# Fitting a minibinder to FMN reductase

The site on this bacterial FMN reductase poses a mixed chemical problem: nonpolar and aromatic side chains lie among acids and bases, across both helices and loops. A binder has to cover the greasy surface without stranding charged groups away from water.

All structures and outcomes here are computed, so each verdict reflects a predicted interface and not a laboratory measurement.

Target sequence: MKIIGLSGSIAGNKTRIAVNYTLKKIKELSPEMEVELVDLADYNMEFSDGRDYRDYTGDTKKLIEKLIQADAYVIGTPTYQSSIPGVLKNVFDLLPVDSFKDKVISIISTAGSEKHYLSAEYQLKPILYYMKAIVVPKYVFLEDKHYRAGEIVADEISFRLERLAQDTLDSIDSYKILLQRKEDSYDF

Starting 64-residue binder: VPYYDDYDDYYDEPYGVERMILLIELQKDGTMFDPEARRLYDGLNDPDQLPQTMEAARAYVAAR

A model of the two together, with the target as the first chain:
Amino acid sequence: MKIIGLSGSIAGNKTRIAVNYTLKKIKELSPEMEVELVDLADYNMEFSDGRDYRDYTGDTKKLIEKLIQADAYVIGTPTYQSSIPGVLKNVFDLLPVDSFKDKVISIISTAGSEKHYLSAEYQLKPILYYMKAIVVPKYVFLEDKHYRAGEIVADEISFRLERLAQDTLDSIDSYKILLQRKEDSYDF
Amino acid sequence: VPYYDDYDDYYDEPYGVERMILLIELQKDGTMFDPEARRLYDGLNDPDQLPQTMEAARAYVAAR
Repeated sequence: MKIIGLSGSIAGNKTRIAVNYTLKKIKELSPEMEVELVDLADYNMEFSDGRDYRDYTGDTKKLIEKLIQADAYVIGTPTYQSSIPGVLKNVFDLLPVDSFKDKVISIISTAGSEKHYLSAEYQLKPILYYMKAIVVPKYVFLEDKHYRAGEIVADEISFRLERLAQDTLDSIDSYKILLQRKEDSYDF
Repeated sequence: VPYYDDYDDYYDEPYGVERMILLIELQKDGTMFDPEARRLYDGLNDPDQLPQTMEAARAYVAAR
């Protein structure tokens, strides 16, 4: 089973740091899990013009092909203009609409200030519900003050990211239990 | 300072997996666009509403 941590920022490193921290915790909790950090800052993406992703070339096609292959995701998003960045929205525009169907997705949100605490709730989750993802209900919100010298230094944030890692794995396991129950409940 | 005894990290064991399964069921097949399903989903995520919401959510899921 493969989990991709998608860092949705191309400016700075705070989103990537939080996503990578969570992926490391997932690997510690479940050593058999394949984890991969995918950082949008490493890709030179074209804007979607409504074509199928296979009609693109280079980084655009490579990124979308990679994302489709994952079984679950940790999506990190900074807050730009009270919403997700345009570069992250563009990734969703390029993905086939069912790419997230029945896949667990957990969310990390980063911002300069507390004022943007609900941005992921109102701006990211509706997209993921439309794309048929199983969204982990709680997400972790980080501000600039939680970092120092490229590291997460707030213990309460580290605890929340560790809990998010566990919640991601628990949601995956709960979905497996649900599928098994549907197979077993054939008489009711 | 605690809110409403809201230590969500300490869900009752009988609710843990069952709550998560109900949250998954409420998200499947476009169900979250039904206002009743959305209210049940929100209630499952609110510690103060969780006990009474569990039975209502089970009934909703069973009825589909």

Initially, the binder's second helix lays M20, I21 and I24 against the target's D170–L178 stretch and neighboring I134. Binder E18, E25 and K28 form salt bridges with target R181, K182 and D102, respectively. Each trial alters the baseline, the best design so far, and every swap names a binder position.

## Trial 1

Is the binder predicted to bind better with M20R+Q27Y?

Result: No, far worse, and the baseline stays. Binder M20 lies against target D170 and S171, while binder Q27 touches Y129 and I134 and hydrogen-bonds to the V135 backbone. The variant cannot be placed reliably. A rigid tyrosine ring may be unable to replace glutamine's amide, although either swap could be responsible.

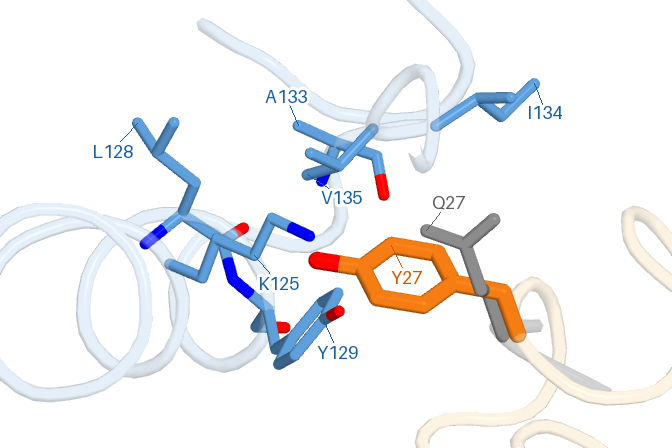
Q27Y, overlaid on the earlier pose near target Y129, I134 and V135, with the old side chain gray, the new one orange and target residues blue. The close-ups each come from a single predicted structure, whose polar contacts are dashed; some don't hold up in repeat predictions, and the text doesn't count them.

## Trial 2

Is any binding benefit predicted from T31L+N45L?

Result: Yes, a large one, and this becomes the baseline. Binder loop position 31 has no stable target contact before or after. In the third helix, L45 meets target P137 as asparagine did, and may suit its nonpolar ring better. Binder Y15 also gains contact with target P137 and D167 and a hydrogen bond to the K138 backbone. Neither swap can be credited alone.

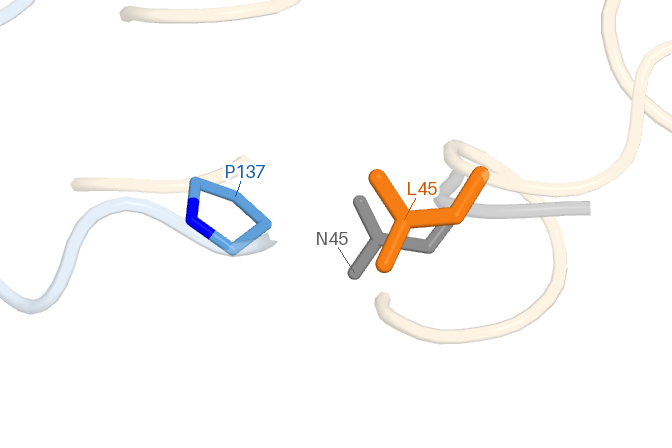
N45L beside target P137.

## Trial 3

Should V17I+M20R be considered a predicted gain-of-binding variant?

Result: No, modelled binding is about the same, so the baseline stays. Binder position 17 keeps touching target I177. Binder M20, against target S171 and S174 in this baseline, becomes an arginine that touches D170 and hydrogen-bonds to S174. Binder D8 gains a salt bridge to target K138, but Y15 loses its recent contacts, so gains and losses may cancel. Arginine's tolerance here casts suspicion on Q27Y in trial 1.

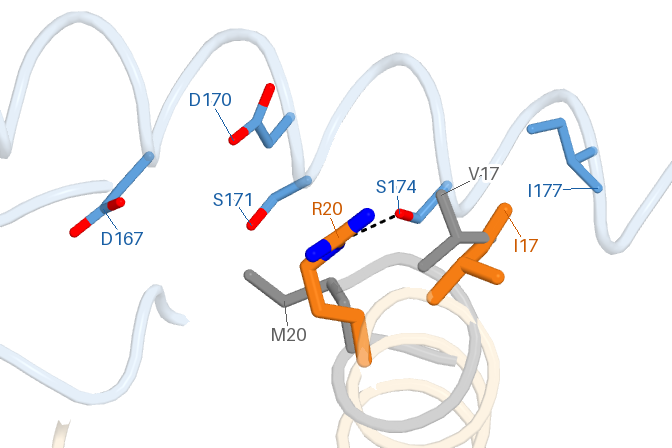
M20R+V17I near target D170, S171, S174 and I177.

## Trial 4

Does the model predict better binding with E25L+M32P?

Result: No, worse, and both swaps are dropped. Binder L25 retains glutamate's contact with target L178 but cannot form its salt bridge to K182. In the binder's loop, proline gives up M32's contact with target Y129, and neighboring F33 loses that ring too. New contacts, including binder L31 with Y129, apparently fail to compensate.

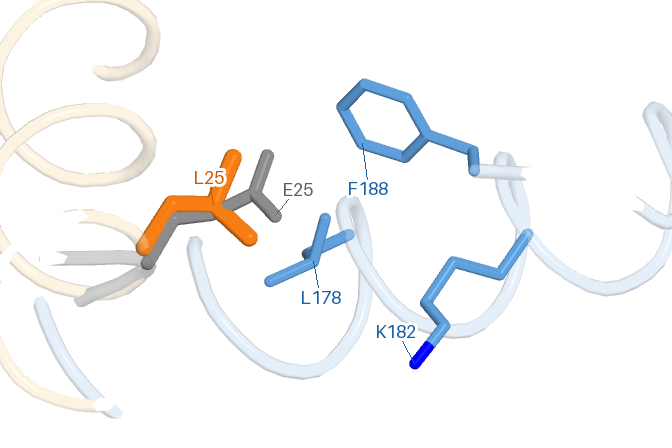
E25L near target L178 and K182.

## Trial 5

Would Y3A+K28Y bring any predicted binding benefit?

Result: None. The pair is a liability and is left behind. Shortening binder Y3 removes its contact with target Y117, although binder Y4 picks up that ring. Binder position 28 trades its salt bridge with target D102 for contact with L178, and the bridge from binder E25 to K182 also disappears. Lost charge pairing is a plausible cost.

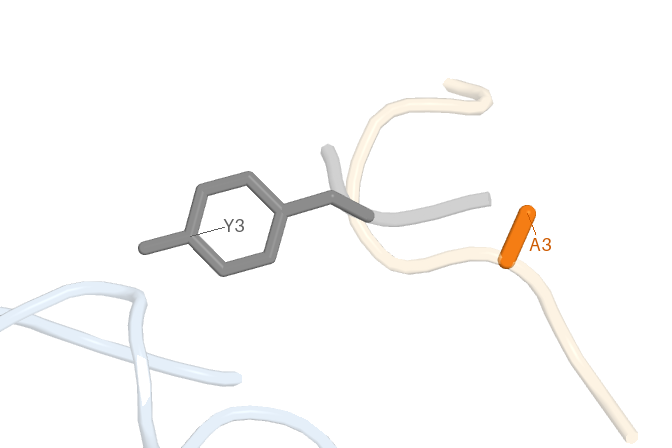
Y3A, with the old binder overlaid on the new pose and no target residue near enough to draw.

## Trial 6

Does L31D+L45Q count as a predicted gain of binding?

Result: No, it loses binding in the model, and both leucines stay. Binder position 31 still has no lasting partner. Binder Q45 continues to touch target P137, but Y15 loses its hydrogen bond to the target's K138 backbone. This fits a preference for nonpolar residues here, though the same positions change together as in trial 2 and their effects remain entangled.

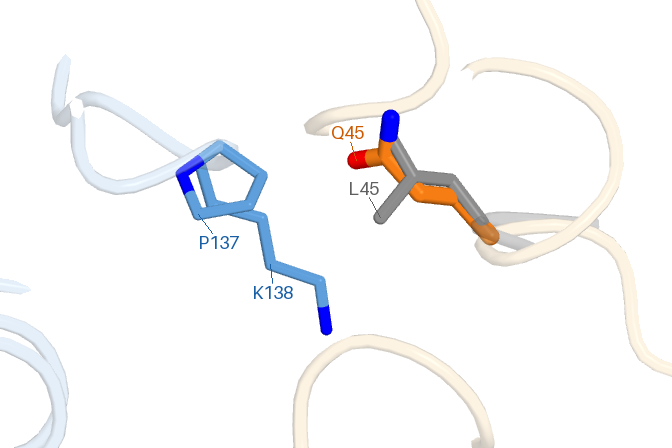
L45Q near target P137 and K138.

## Trial 7

Is predicted binding better with E18K+I21L?

Result: No, worse, so the baseline holds. Binder E18 pairs with target R181, whereas lysine brings a like charge and finds no stable partner. Binder L21 keeps isoleucine's contacts with target S174, I177 and L178, making the charge reversal the likelier culprit. Binder V17 also loses target I177, E25 its bridge to K182, and Q27 its contact with Y129.

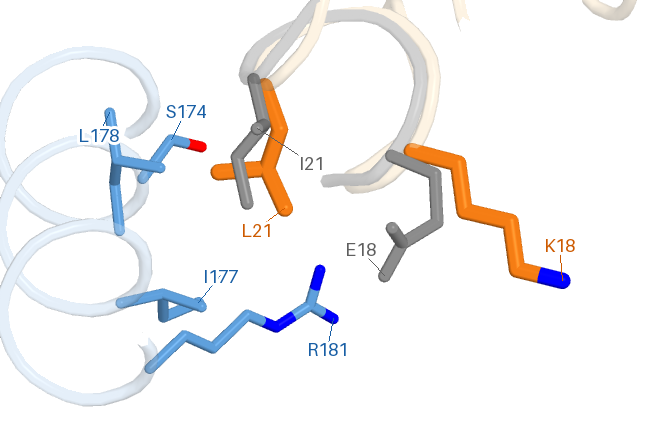
I21L+E18K near target S174, I177, L178 and R181.

## Trial 8

Is there a computed binding benefit from E25S+R38G?

Result: None. It is a large liability and is discarded. In the baseline, binder E25 touches target L178 and pairs with K182, while R38, in the binder's third helix, pairs with target E121. The variant has no dependable placement. Neither replacement can form a salt bridge, and glycine may also loosen the helix.

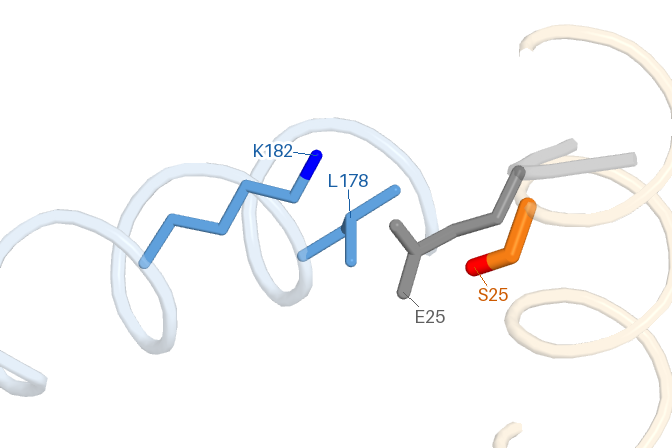
E25S near target L178 and K182.

## Trial 9

Should Q27R+L45E be classed as gaining binding in the prediction?

Result: No, it shows a large predicted loss, and the baseline stays. Binder Q27 nestles against target Y129, I134 and V135 with its backbone hydrogen bond, and binder L45 covers target P137. The variant's position is uncertain, so its contacts are unknown. Both swaps bring charge to largely nonpolar surface, where shedding water is probably costly.

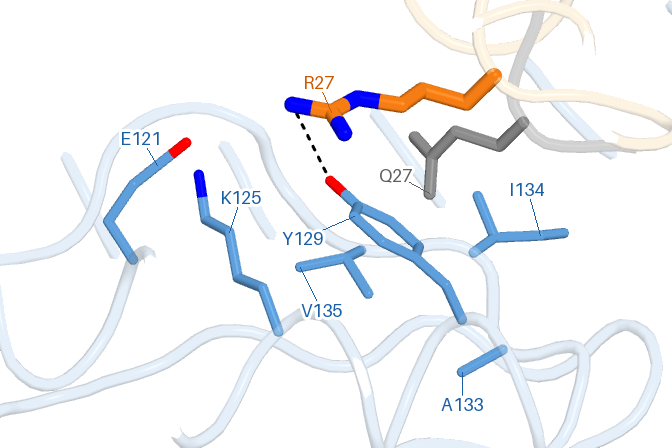
Q27R near target Y129, I134 and V135.

## Trial 10

Is the binder expected to bind better with M20Q+I21Y?

Result: No, far worse, and neither swap is kept. Binder M20 touches target S171 and S174, and binder I21 fits against S174, I177 and L178. The model finds no convincing arrangement for the variant. Since position 20 tolerates polar arginine in trial 3, crowding by tyrosine at 21 seems the likelier cause.

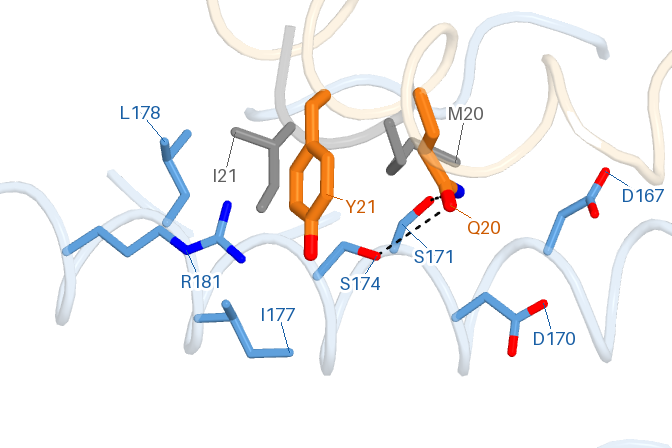
M20Q+I21Y near target S171, S174, I177 and L178.

## Trial 11

Does V1L+L23H offer any predicted binding benefit?

Result: None. It is a liability, so the baseline holds. Binder V1 has no stable contact, and leucine only grazes target K138. In the second helix, binder H23 still meets target P137, but offers a more polar surface than leucine. The binder's N-terminal loop gains contacts with target E121, Y139 and K138, which apparently do not offset the change at 23 or Y15's loss of P137, K138 and D167.

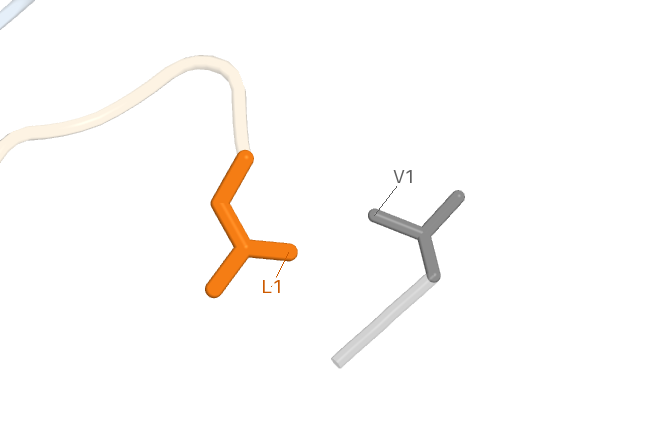
V1L, with the old binder overlaid on the new pose and no target residue within drawing range.

## Trial 12

Should M20L+T53S be considered a gain-of-binding variant in the model?

Result: Yes, it gains predicted binding and becomes the baseline. Binder position 20 keeps target S174 and exchanges S171 for D170. Leucine favors helices and is less flexible than methionine, so it may settle more readily against the target helix. Position 53, in the binder's fourth helix, has no stable target contact either way, but an indirect contribution remains possible.

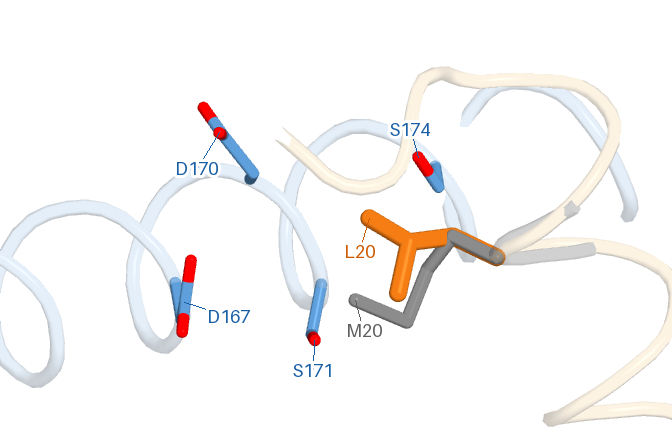
M20L near target D170, S171 and S174.

## Trial 13

Does predicted binding improve with V17S+Q27V?

Result: No, it is far worse, and both swaps are dropped. Binder V17 offers target I177 a nonpolar partner, which serine would replace poorly. Valine at binder position 27 lacks the reach and amide of the glutamine that meets target Y129, I134 and V135. These explanations are tentative, since no trustworthy pose emerges.

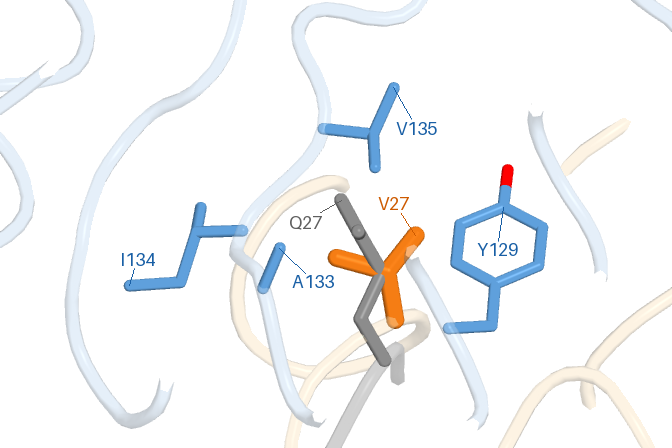
Q27V near target Y129, I134 and V135.

## Trial 14

Is any binding benefit expected from E13S+R38F?

Result: None. The predicted penalty is large, and the baseline stays. Binder E13 only brushes target R163, while binder R38 forms a salt bridge with E121. Neither replacement holds a target contact. The binder shifts, losing D12's backbone hydrogen bond to target R163 and Y15's hold on P137 and K138, despite new contacts from binder Y4 and Y7. This suggests that R38 helps set the binder's orientation.

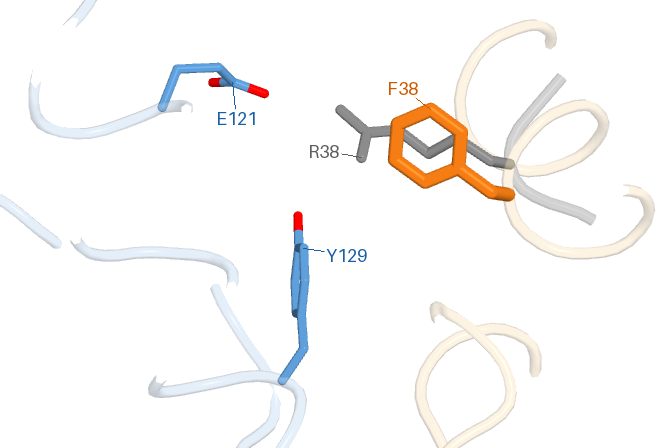
R38F near target E121 and Y129.

## Trial 15

Does Y4L+F33M qualify as a predicted gain of binding?

Result: No, modelled binding falls, so the baseline is retained. Binder position 4 touches target Y117 as either residue. Binder F33 rests against target Y129 and Y130, but methionine holds neither, and binder Q27 no longer lies snugly against V135. A flat aromatic ring probably suits these tyrosines better than a flexible chain.

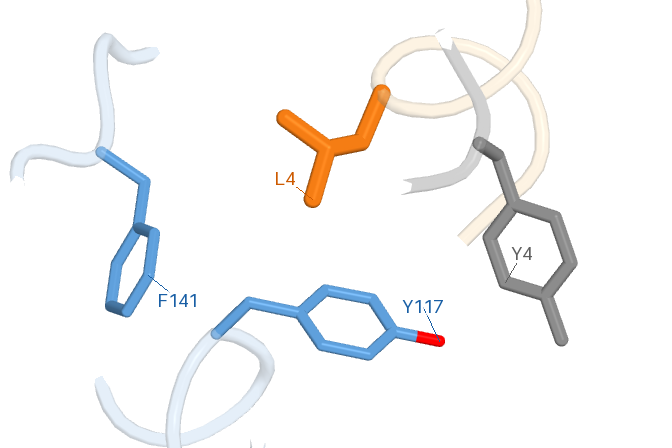
Y4L near target Y117 and F141, with the old binder overlaid on the new pose.

## What this target wants

The best design is that of trial 12, carrying M20L+T31L+N45L+T53S. Its predicted binding is far better than the start's, and its modelled interface is confident.

Final sequence: VPYYDDYDDYYDEPYGVERLILLIELQKDGLMFDPEARRLYDGLLDPDQLPQSMEAARAYVAAR

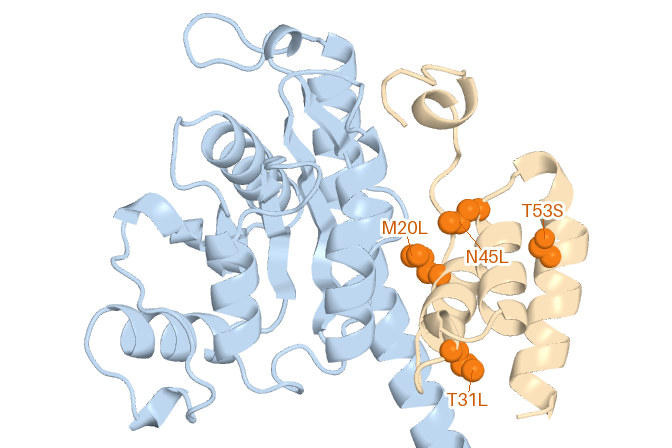
The final complex, with the target pale blue, the binder pale orange and side chains that differ from the start shown as orange spheres.

Because swaps come in pairs, preferences at single positions are inferences. The predictions favor a nonpolar face on the binder's second helix, with V17, L20, I21 and I24 along the target's D170–L178 stretch. Around target P137, they favor leucines at binder positions 23 and 45, joined by Y15 and Y41. Target Y129 and Y130 suit the binder's aromatic F33, with M32 alongside.

Polar groups need matching partners. The predictions favor keeping binder Q27 for its hydrogen bond to the target's V135 backbone, since every variant replacing it fares far worse. They also favor acids at binder positions 18 and 25, facing target R181 and K182, and bases at 28 and 38, facing D102 and E121.

The changes to avoid, on these predictions, are removing or reversing those charges, putting a bulky ring at binder position 21, and making positions 23 or 45 polar. Extra contacts from the binder's N-terminal loop do not appear to repay such losses.